Mutations in a nanobody modelled against a bacterial pyruvate/ketoisovalerate oxidoreductase domain

The starting design was a 121-residue nanobody directed at a bacterial pyruvate/ketoisovalerate oxidoreductase catalytic domain-containing protein. Its CDR2 loop rested on target helices, while CDR3 ran along a target strand. All structures and effects on binding described here came from computation rather than measurement.

Target sequence: MDTGKHGKRVSRRKDKMTERIIVAGEGGQGIMLLGKVLAEAGMLGGKYVTWLPAYGAEVRGGTAHCMVTLSDSPIGSPYIEKADTAIILNSPSFGKFKNRVKQNGVFFVNSSLVEPKQLKGFRMFWHPFTSIAVETGNIKVANMVAIGCLLAFKEVVTKKSVLAVIQNHTPADRPQIGEVNRRALEEGMKLA

Starting nanobody: QVQLVESGGGLVQAGGSLRLSCAASGYTFSIKVYGWFRQAPGKEREGVAAMFASSGYALYADSVKGRFTISRDKGKNTVYLQMDSLKPEDTATYYCAASVGSGPYLYFAHWGQGTQVTVSS

Backbone model:
Amino acid sequence: MDTGKHGKRVSRRKDKMTERIIVAGEGGQGIMLLGKVLAEAGMLGGKYVTWLPAYGAEVRGGTAHCMVTLSDSPIGSPYIEKADTAIILNSPSFGKFKNRVKQNGVFFVNSSLVEPKQLKGFRMFWHPFTSIAVETGNIKVANMVAIGCLLAFKEVVTKKSVLAVIQNHTPADRPQIGEVNRRALEEGMKLA
Amino acid sequence: QVQLVESGGGLVQAGGSLRLSCAASGYTFSIKVYGWFRQAPGKEREGVAAMFASSGYALYADSVKGRFTISRDKGKNTVYLQMDSLKPEDTATYYCAASVGSGPYLYFAHWGQGTQVTVSS
């Protein structure tokens, strides 16, 4: 029935999405910034967002992590028991978080620092994020390469929103920082 | 604790211009991002423009880029949306929104009541 005036049978809104992301690596790899960029980009797009950084002992022993939830609906708890997606930048973090991803979830793992292997029941993306960052001009932008790879696979936030957040975090007297982050993001987007 | 009131909507011919205002009051120094959103009948609410309170850096939806400009008068705690070259497709209720930080939570927590913009051919 397509006459239009008798009322709508089905909402025209898209299905609500929720994406739970664990980001882990060592402190010098910009893990907290990686999560914060995703969180702020999601918020700019009108989503409900949480960003929960690691506590206490979890920042020792060569690991740090944060938890990012992006949702079209209000979020109850910022804590993530099982993530939809894990972004893993070093080997200790892979060991620590390999069991924290839902069945059929996805991993993005830095093959520059983690020996590739397949985990049954997961989608795995192995890319040398650190090596790509070095080639792009700065080892510290491996976090942006990883974000780019995620966005190419699943647009949990838009490239445009990520770029806006990058620009907002770029000191006015150091614009080259924004440029190398932008290039890293774009190189990452070529990987998926 | 933050109140937002939009004004400036109305009826305008295609090709025309309108300037929406959003007066912010209350605990406004906590605002991180100002946003303009719109919702046309039968459609989902969509983001139109956003601006970081600290840097003034702005982001626009592709459908309005080059035609709309978000700006702010800090002295009056007022955010504007200048809308030029209006099209019938821009017809919607326009909402001002503000984001504050609350622990680990980030989202547009404060919304105005909306102002109607109607663009006739």
């Amino acid at each position: 029935m397509d006459t239009g005036k008798h009322g709508k049978r089905v909402s025209r809104r898209k299905d609500k999405m929720t994406e739970r992301i664990i980001v882990a690596g060592e402190g010098g790899q910009g893990i907290m910034l990686l999560g914060k960029v995703l969180a702020e980009a999601g918020m700019l797009g009108g989503k409900y967002v949480t960003w929960l950084p690691a506590y206490g002992a979890e920042v020792r022993g060569g690991t740090a992590h944060c938890m990012v939830t992006l949702s079209d609906s209000p979020i109850g708890s910022p804590y993530i028991e099982k993530a939809d997606t894990a972004i893993i930048l070093n080997s200790p973090s892979f060991g620590k978080f390999k069991n924290r991803v839902k069945q059929n979830g996805v991993f993005f793992v830095n093959s520059s620092l983690v020996e590739p292997k397949q985990l049954k029941g997961f989608r795995m993306f192995w890319h040398p994020f650190t090596s790509i960052a070095v080639e792009t001009g700065n080892i510290k932008v491996a976090n942006m390469v990883a974000i780019g790879c995620l966005l190419a696979f699943k647009e949990v936030v838009t490239k445009k929103s990520v770029l806006a957040v990058i620009q907002n975090h770029t000191p006015a007297d150091r614009p080259q920082i924004g440029e190398v982050n932008r290039r890293a993001l774009e190189e990452g987007m070529k990987l998926a | 604790q933050v109140q937002l009131v939009e004004s400036g909507g109305g009826l305008v011919q295609a090709g025309g211009s309108l300037r929406l205002s959003c007066a912010a009051s209350g605990y406004t120094f906590s605002i991180k991002v100002y946003g303009w959103f719109r919702q046309a009948p039968g459609k989902e609410r969509e983001g139109v423009a956003a601006m970081f309170a600290s840097s003034g850096y702005a982001l626009y939806a592709d459908s309005v880029k080059g035609r709309f400009t978000i700006s702010r008068d800090k002295g009056k705690n007022t955010v504007y949306l200048q809308m030029d070259s209006l099209k019938p497709e821009d017809t919607a209720t326009y909402y001002c929104a503000a984001s504050v930080g609350s622990g680990p939570y980030l989202y547009f927590a404060h919304w105005g009541q909306g102002t109607q913009v109607t663009v006739s051919s």

Residues were numbered sequentially along each chain, not by an antibody scheme. In CDR3, Pro104 and Leu106 formed backbone hydrogen bonds with target Trp51 and Val49, and Tyr105 reached the target loop at Ile75 and Gly76. In CDR2, Phe52 lay against target Leu44, Ala164, Val165 and Asn168. Several binder side chains surrounded target Met43, and framework Asp62 formed a salt bridge with target Lys160.

(1) The variant p.Tyr57Phe/p.Ser99Ile was predicted to be tolerated, with binding about unchanged. In CDR2, Phe57 kept the contacts with target Ala164 and Gln167, suggesting that the hydroxyl mattered little, and Ile99 in CDR3 still touched target Met43. Binder Val33 lost its packing while Tyr105 gained target Pro78. The starting sequence remained the working design.

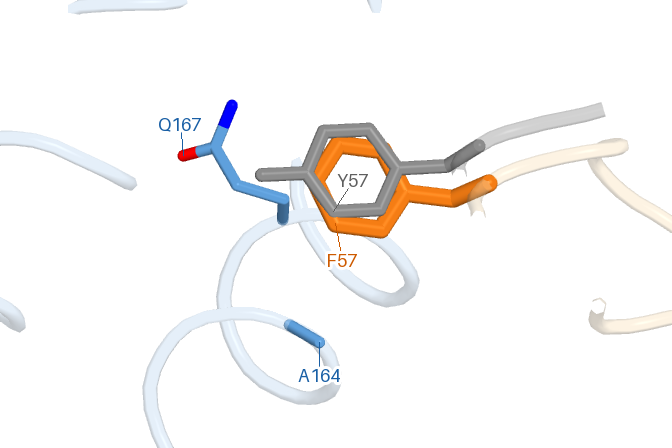
The p.Tyr57Phe mutation, with the old side chain gray, the new one orange, and target Ala164 and Gln167 blue. These views use one predicted model apiece and draw its polar contacts as dashes; the text goes by what most predictions agree on, which may be fewer bonds.

(2) With p.Ser99Val/p.Tyr105Thr, predicted affinity was far lower. The nanobody could not be placed reliably, leaving its new contacts unknown. Binder Tyr105 had lain against target Thr50 and Ile75 and hydrogen-bonded to the Gly76 backbone. Threonine was probably too short to do the same, although Val99 may also have contributed.

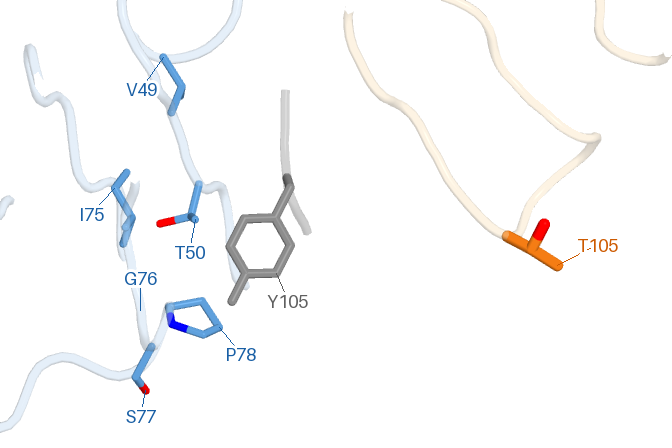
The p.Tyr105Thr mutation overlaid on the earlier pose, near target Thr50, Ile75 and Gly76.

(3) The CDR2 pair p.Phe52Asn/p.Ser55Gly was strongly disfavored by the calculation. No dependable complex emerged. The mutations removed both the ring covering a largely nonpolar helical patch and the hydroxyl bonded to target Asn168, and either loss could have loosened the loop's hold.

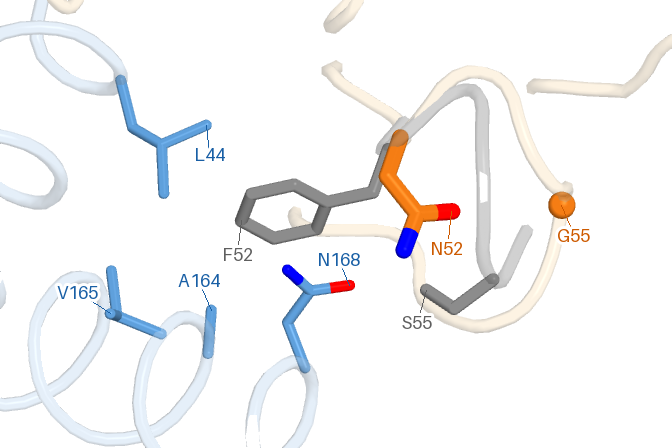
The p.Phe52Asn/p.Ser55Gly pair overlaid on the earlier pose, with target Leu44, Ala164, Val165 and Asn168.

(4) The variant p.Phe52Tyr/p.Tyr107Phe was predicted to strengthen binding and became the working design. Binder Tyr52 gave up target Ala164 and Val165, kept Leu44 and Asn168, and gained a hydrogen bond to Glu40. In CDR3, Phe107 met target Tyr48 as tyrosine had. Pairing a hydroxyl with a carboxylate was the likelier source of the gain, but neither mutation was tried alone.

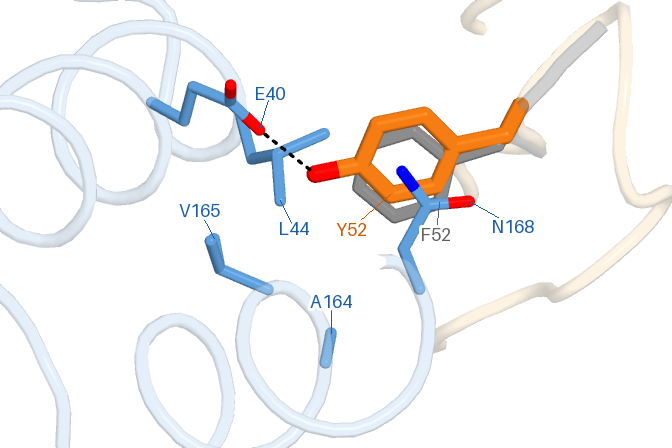
The p.Phe52Tyr mutation among target Glu40, Leu44, Ala164, Val165 and Asn168.

(5) Predicted affinity was higher with p.Tyr57Leu/p.Leu106Met, and both mutations were carried forward. Binder Leu57 added target Asn168 to the existing Ala164 and Gln167 contacts. Binder Met106 preserved the backbone bond to target Val49 and the packing against Glu40 and Met43, and also reached Ala39. Both aliphatic side chains may have fitted the helical surfaces more closely.

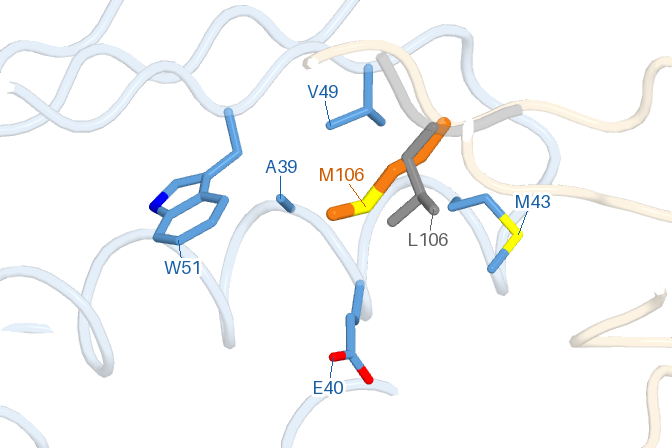
The p.Leu106Met mutation beside target Ala39, Glu40, Met43 and Val49.

(6) At the end of CDR3, p.Phe108Tyr/p.Ala109Pro was predicted to be very damaging. Binder Tyr108 kept target Met43 but lost Gly46, and binder Ser99 lost its contact with Met43. Position 109 had no stable target contact before or after, so any effect of proline was probably indirect, through its restricted backbone.

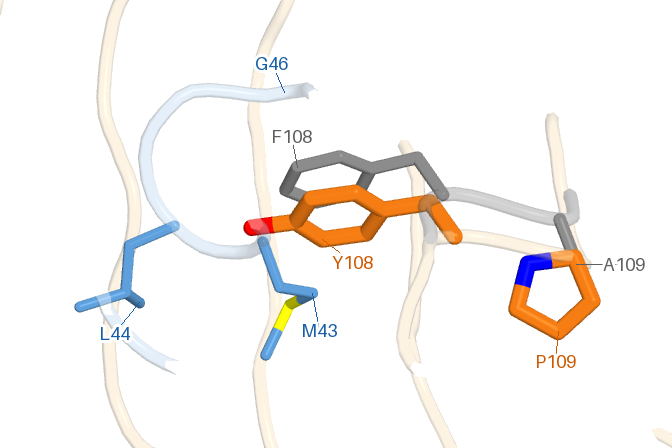
The p.Phe108Tyr/p.Ala109Pro pair with target Met43, Leu44 and Gly46.

(7) The calculation strongly disfavored p.Leu57Tyr/p.Pro104Gly. Binder Tyr57 lost target Asn168, while Gly104 kept the backbone bond to target Trp51 but no longer touched Pro78. The nanobody shifted, losing hydrogen bonds to target Lys160 and Gly76. Exchanging rigid proline for flexible glycine may have unsettled CDR3.

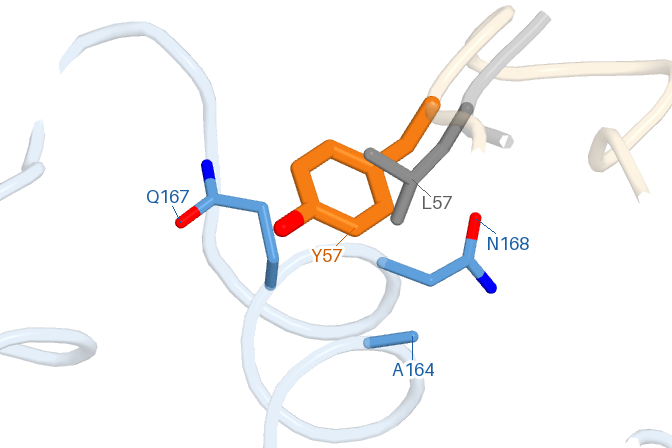
The p.Leu57Tyr mutation beside target Ala164, Gln167 and Asn168.

(8) The pair p.Ser99Thr/p.Ala109Pro was predicted to weaken binding greatly. The model was too uncertain to show whether Thr99 retained serine's contact with target Met43. This large loss shared Pro109 with variant 6, casting suspicion on proline at the base of CDR3.

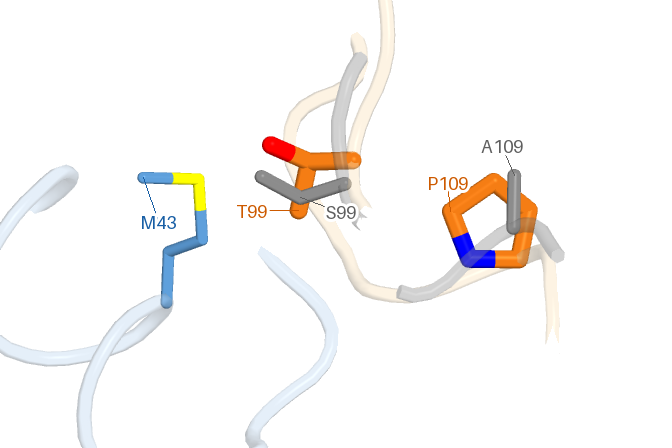
The p.Ser99Thr/p.Ala109Pro pair with target Met43.

(9) For p.Ser55Ala/p.Pro104Ser, predicted affinity was lower. Binder Ala55 only grazed target Asn168, where serine had made a hydrogen bond. Binder Ser104 retained proline's contacts with target Trp51 and Pro78. The missing bond, a more flexible CDR3, or both could have accounted for the decline.

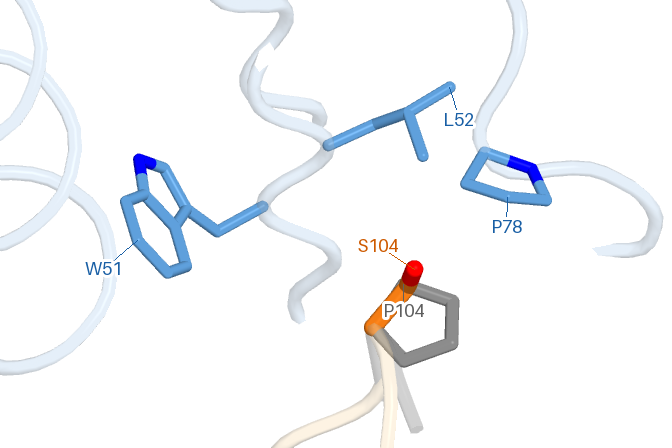
The p.Pro104Ser mutation near target Trp51, Leu52 and Pro78.

(10) The variant p.Tyr52Gln/p.Pro104Val was predicted to be severely damaging. It yielded no trustworthy binding geometry. Glutamine could still donate a hydrogen bond but lacked the ring that had rested on target Leu44 and Asn168, while valine removed proline's backbone constraint beside target Trp51. Their effects could not be separated.

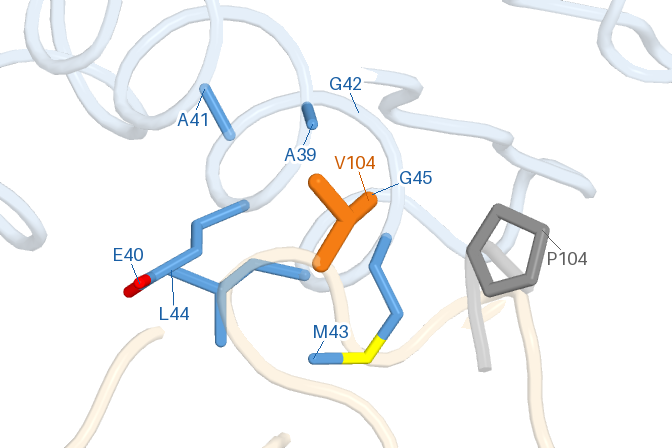
The p.Pro104Val mutation overlaid on the earlier pose, with target residues Ala39 through Gly45.

(11) The combination p.Tyr52Phe/p.Pro104Ser was disfavored by the calculation. Binder Phe52 recovered target Ala164 and Val165 but forfeited the hydrogen bond to Glu40, and Ser104 again kept proline's contacts. This was consistent with a useful Tyr52 hydroxyl, although Ser104, shared with variant 9, could have explained both declines.

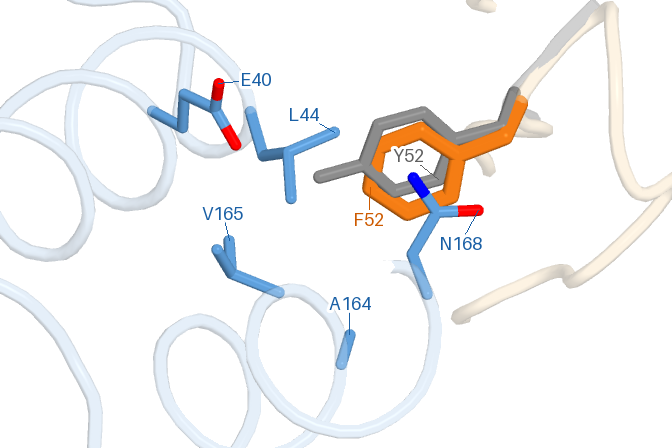
The p.Tyr52Phe mutation among target Glu40, Leu44, Ala164, Val165 and Asn168.

(12) Predicted affinity was much lower for p.Tyr105Asp/p.Phe107Leu. Its position on the target was unresolved. CDR3 had lost two rings, one against target Thr50 and Ile75 and the other against target Tyr48. A short, charged aspartate seemed particularly ill-suited to the surface around Ile75.

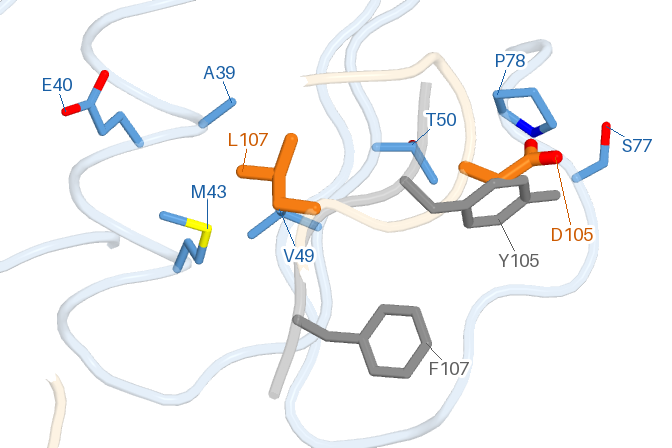
The p.Tyr105Asp/p.Phe107Leu pair with target Met43, Val49, Thr50 and Pro78.

(13) The variant p.Ser55Gln/p.Pro104Phe was predicted to weaken binding sharply. Yet binder Gln55 still hydrogen-bonded to target Asn168 and added a bond to its backbone, while Phe104 kept proline's contacts and also reached target Leu52 and Pro53. The contacts therefore did not explain the loss.

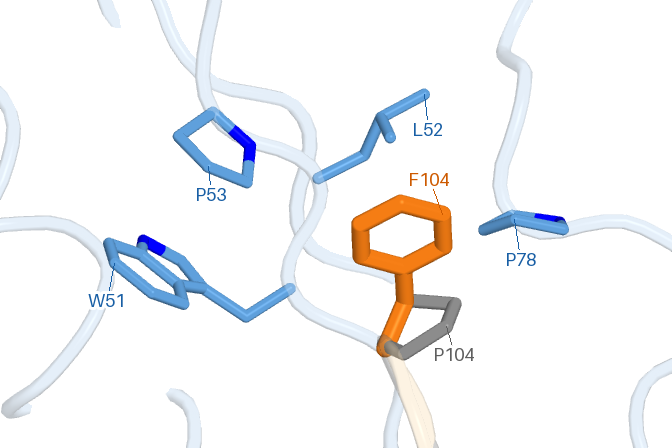
The p.Pro104Phe mutation beside target Trp51, Leu52, Pro53 and Pro78.

(14) The pair p.Ser99Thr/p.Phe108Tyr was predicted to be advantageous and entered the working design. Binder Thr99 stayed against target Met43, while Tyr108 kept target Gly46 and, like binder Val33, left Met43. Target Glu40 gained a salt bridge from CDR1 Lys32 and packing from binder Tyr52, suggesting an indirect benefit. Each mutation had fared badly alongside Pro109, which further implicated that proline in variants 6 and 8.

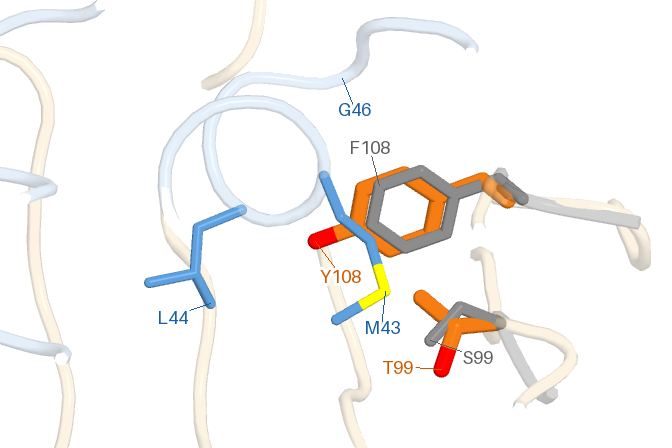
The p.Ser99Thr/p.Phe108Tyr pair with target Met43, Leu44 and Gly46.

(15) The calculation heavily disfavored p.Tyr52Ala/p.Pro104Trp. No reliable arrangement was found. Alanine presumably could not replace tyrosine's contacts with target Glu40, Leu44 and Asn168, and tryptophan may have been too bulky where proline had met target Trp51 and Pro78.

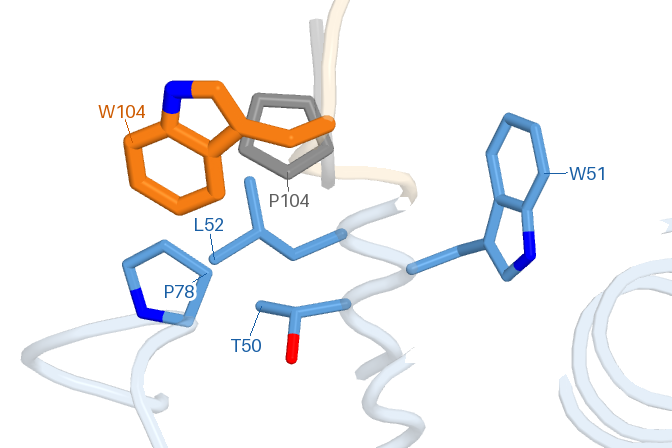
The p.Pro104Trp mutation near target Thr50, Trp51, Leu52 and Pro78.

(16) With p.Tyr52Lys/p.Pro104His, predicted affinity was far lower. Lysine might in principle have paired with target Glu40, but the complex was too poorly defined to show this. Any such attraction apparently did not offset replacing both the aromatic ring in CDR2 and the proline in CDR3.

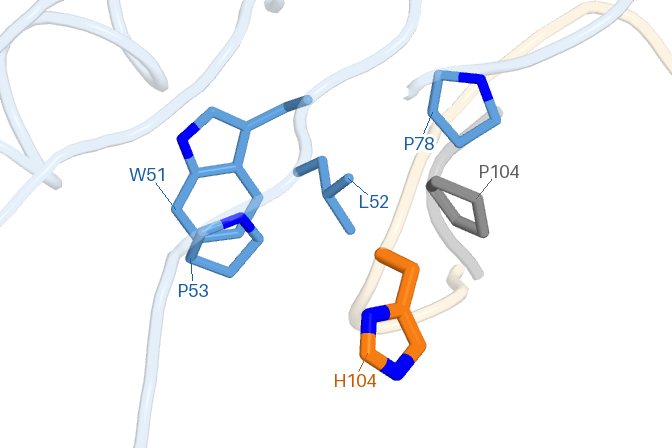
The p.Pro104His mutation beside target Trp51, Leu52, Pro53 and Pro78.

(17) The variant p.Tyr52Leu/p.Tyr105Val was predicted to be highly damaging. Its binding mode remained uncertain. Both replacements were hydrophobic, but their smaller side chains could not supply the tyrosines' hydrogen bonds to target Glu40 and Gly76. Nonpolar character alone thus appeared insufficient at one or both sites.

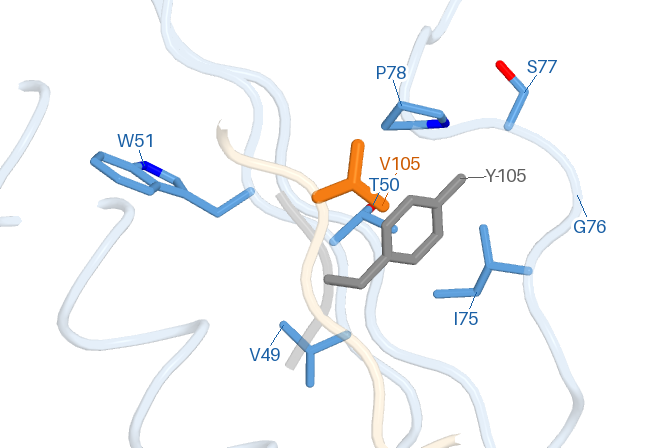
The p.Tyr105Val mutation near target Thr50, Ile75 and Gly76.

Variant 14 was the best design overall, with a confidently modelled interface and far higher predicted affinity than the start. It carried p.Phe52Tyr/p.Tyr57Leu/p.Ser99Thr/p.Leu106Met/p.Tyr107Phe/p.Phe108Tyr.

Final nanobody: QVQLVESGGGLVQAGGSLRLSCAASGYTFSIKVYGWFRQAPGKEREGVAAMYASSGLALYADSVKGRFTISRDKGKNTVYLQMDSLKPEDTATYYCAATVGSGPYMFYAHWGQGTQVTVSS

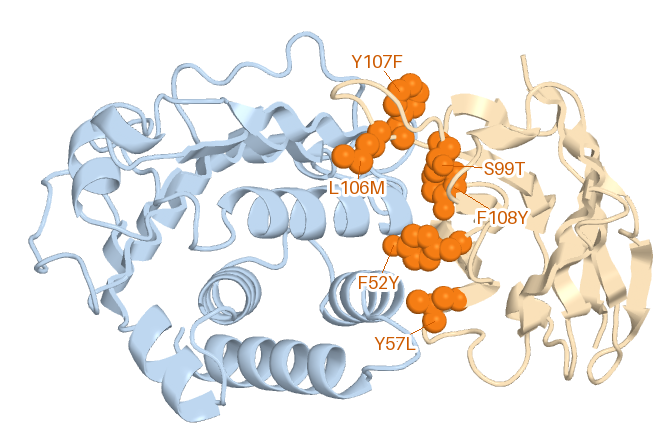
The final complex, with the target pale blue, the binder pale orange, and side chains differing from the start as orange spheres.

Because mutations came in pairs, preferences at single positions remained inferences. Along the target strand, the predictions favored a CDR3 with backbone bonds to Val49 and Trp51, a rigid Pro104 against target Pro78, and Tyr105 spanning target Thr50, Ile75 and Gly76. They also favored a flexible, nonpolar Met106 against target Ala39 and Met43, aromatic rings at 107 and 108 against target Tyr48 and Gly46, and a compact Thr99 beside target Met43.

On the helices, the preferred binder offered an aromatic hydrogen-bond donor at 52, covering target Leu44 and engaging Glu40 together with binder Lys32. A small polar Ser55 and an aliphatic Leu57 met target Asn168. Framework Tyr60 and Asp62 held target Lys160, although they were never varied.

The predictions disfavored every variant that replaced Pro104 or Tyr105, changed Ser55, removed the aromatic ring at 52, or put proline at 109. Extra contacts alone did not ensure a gain. What the calculations favored was modest change in side-chain shape and hydrogen bonding around a preserved Pro104 and Tyr105.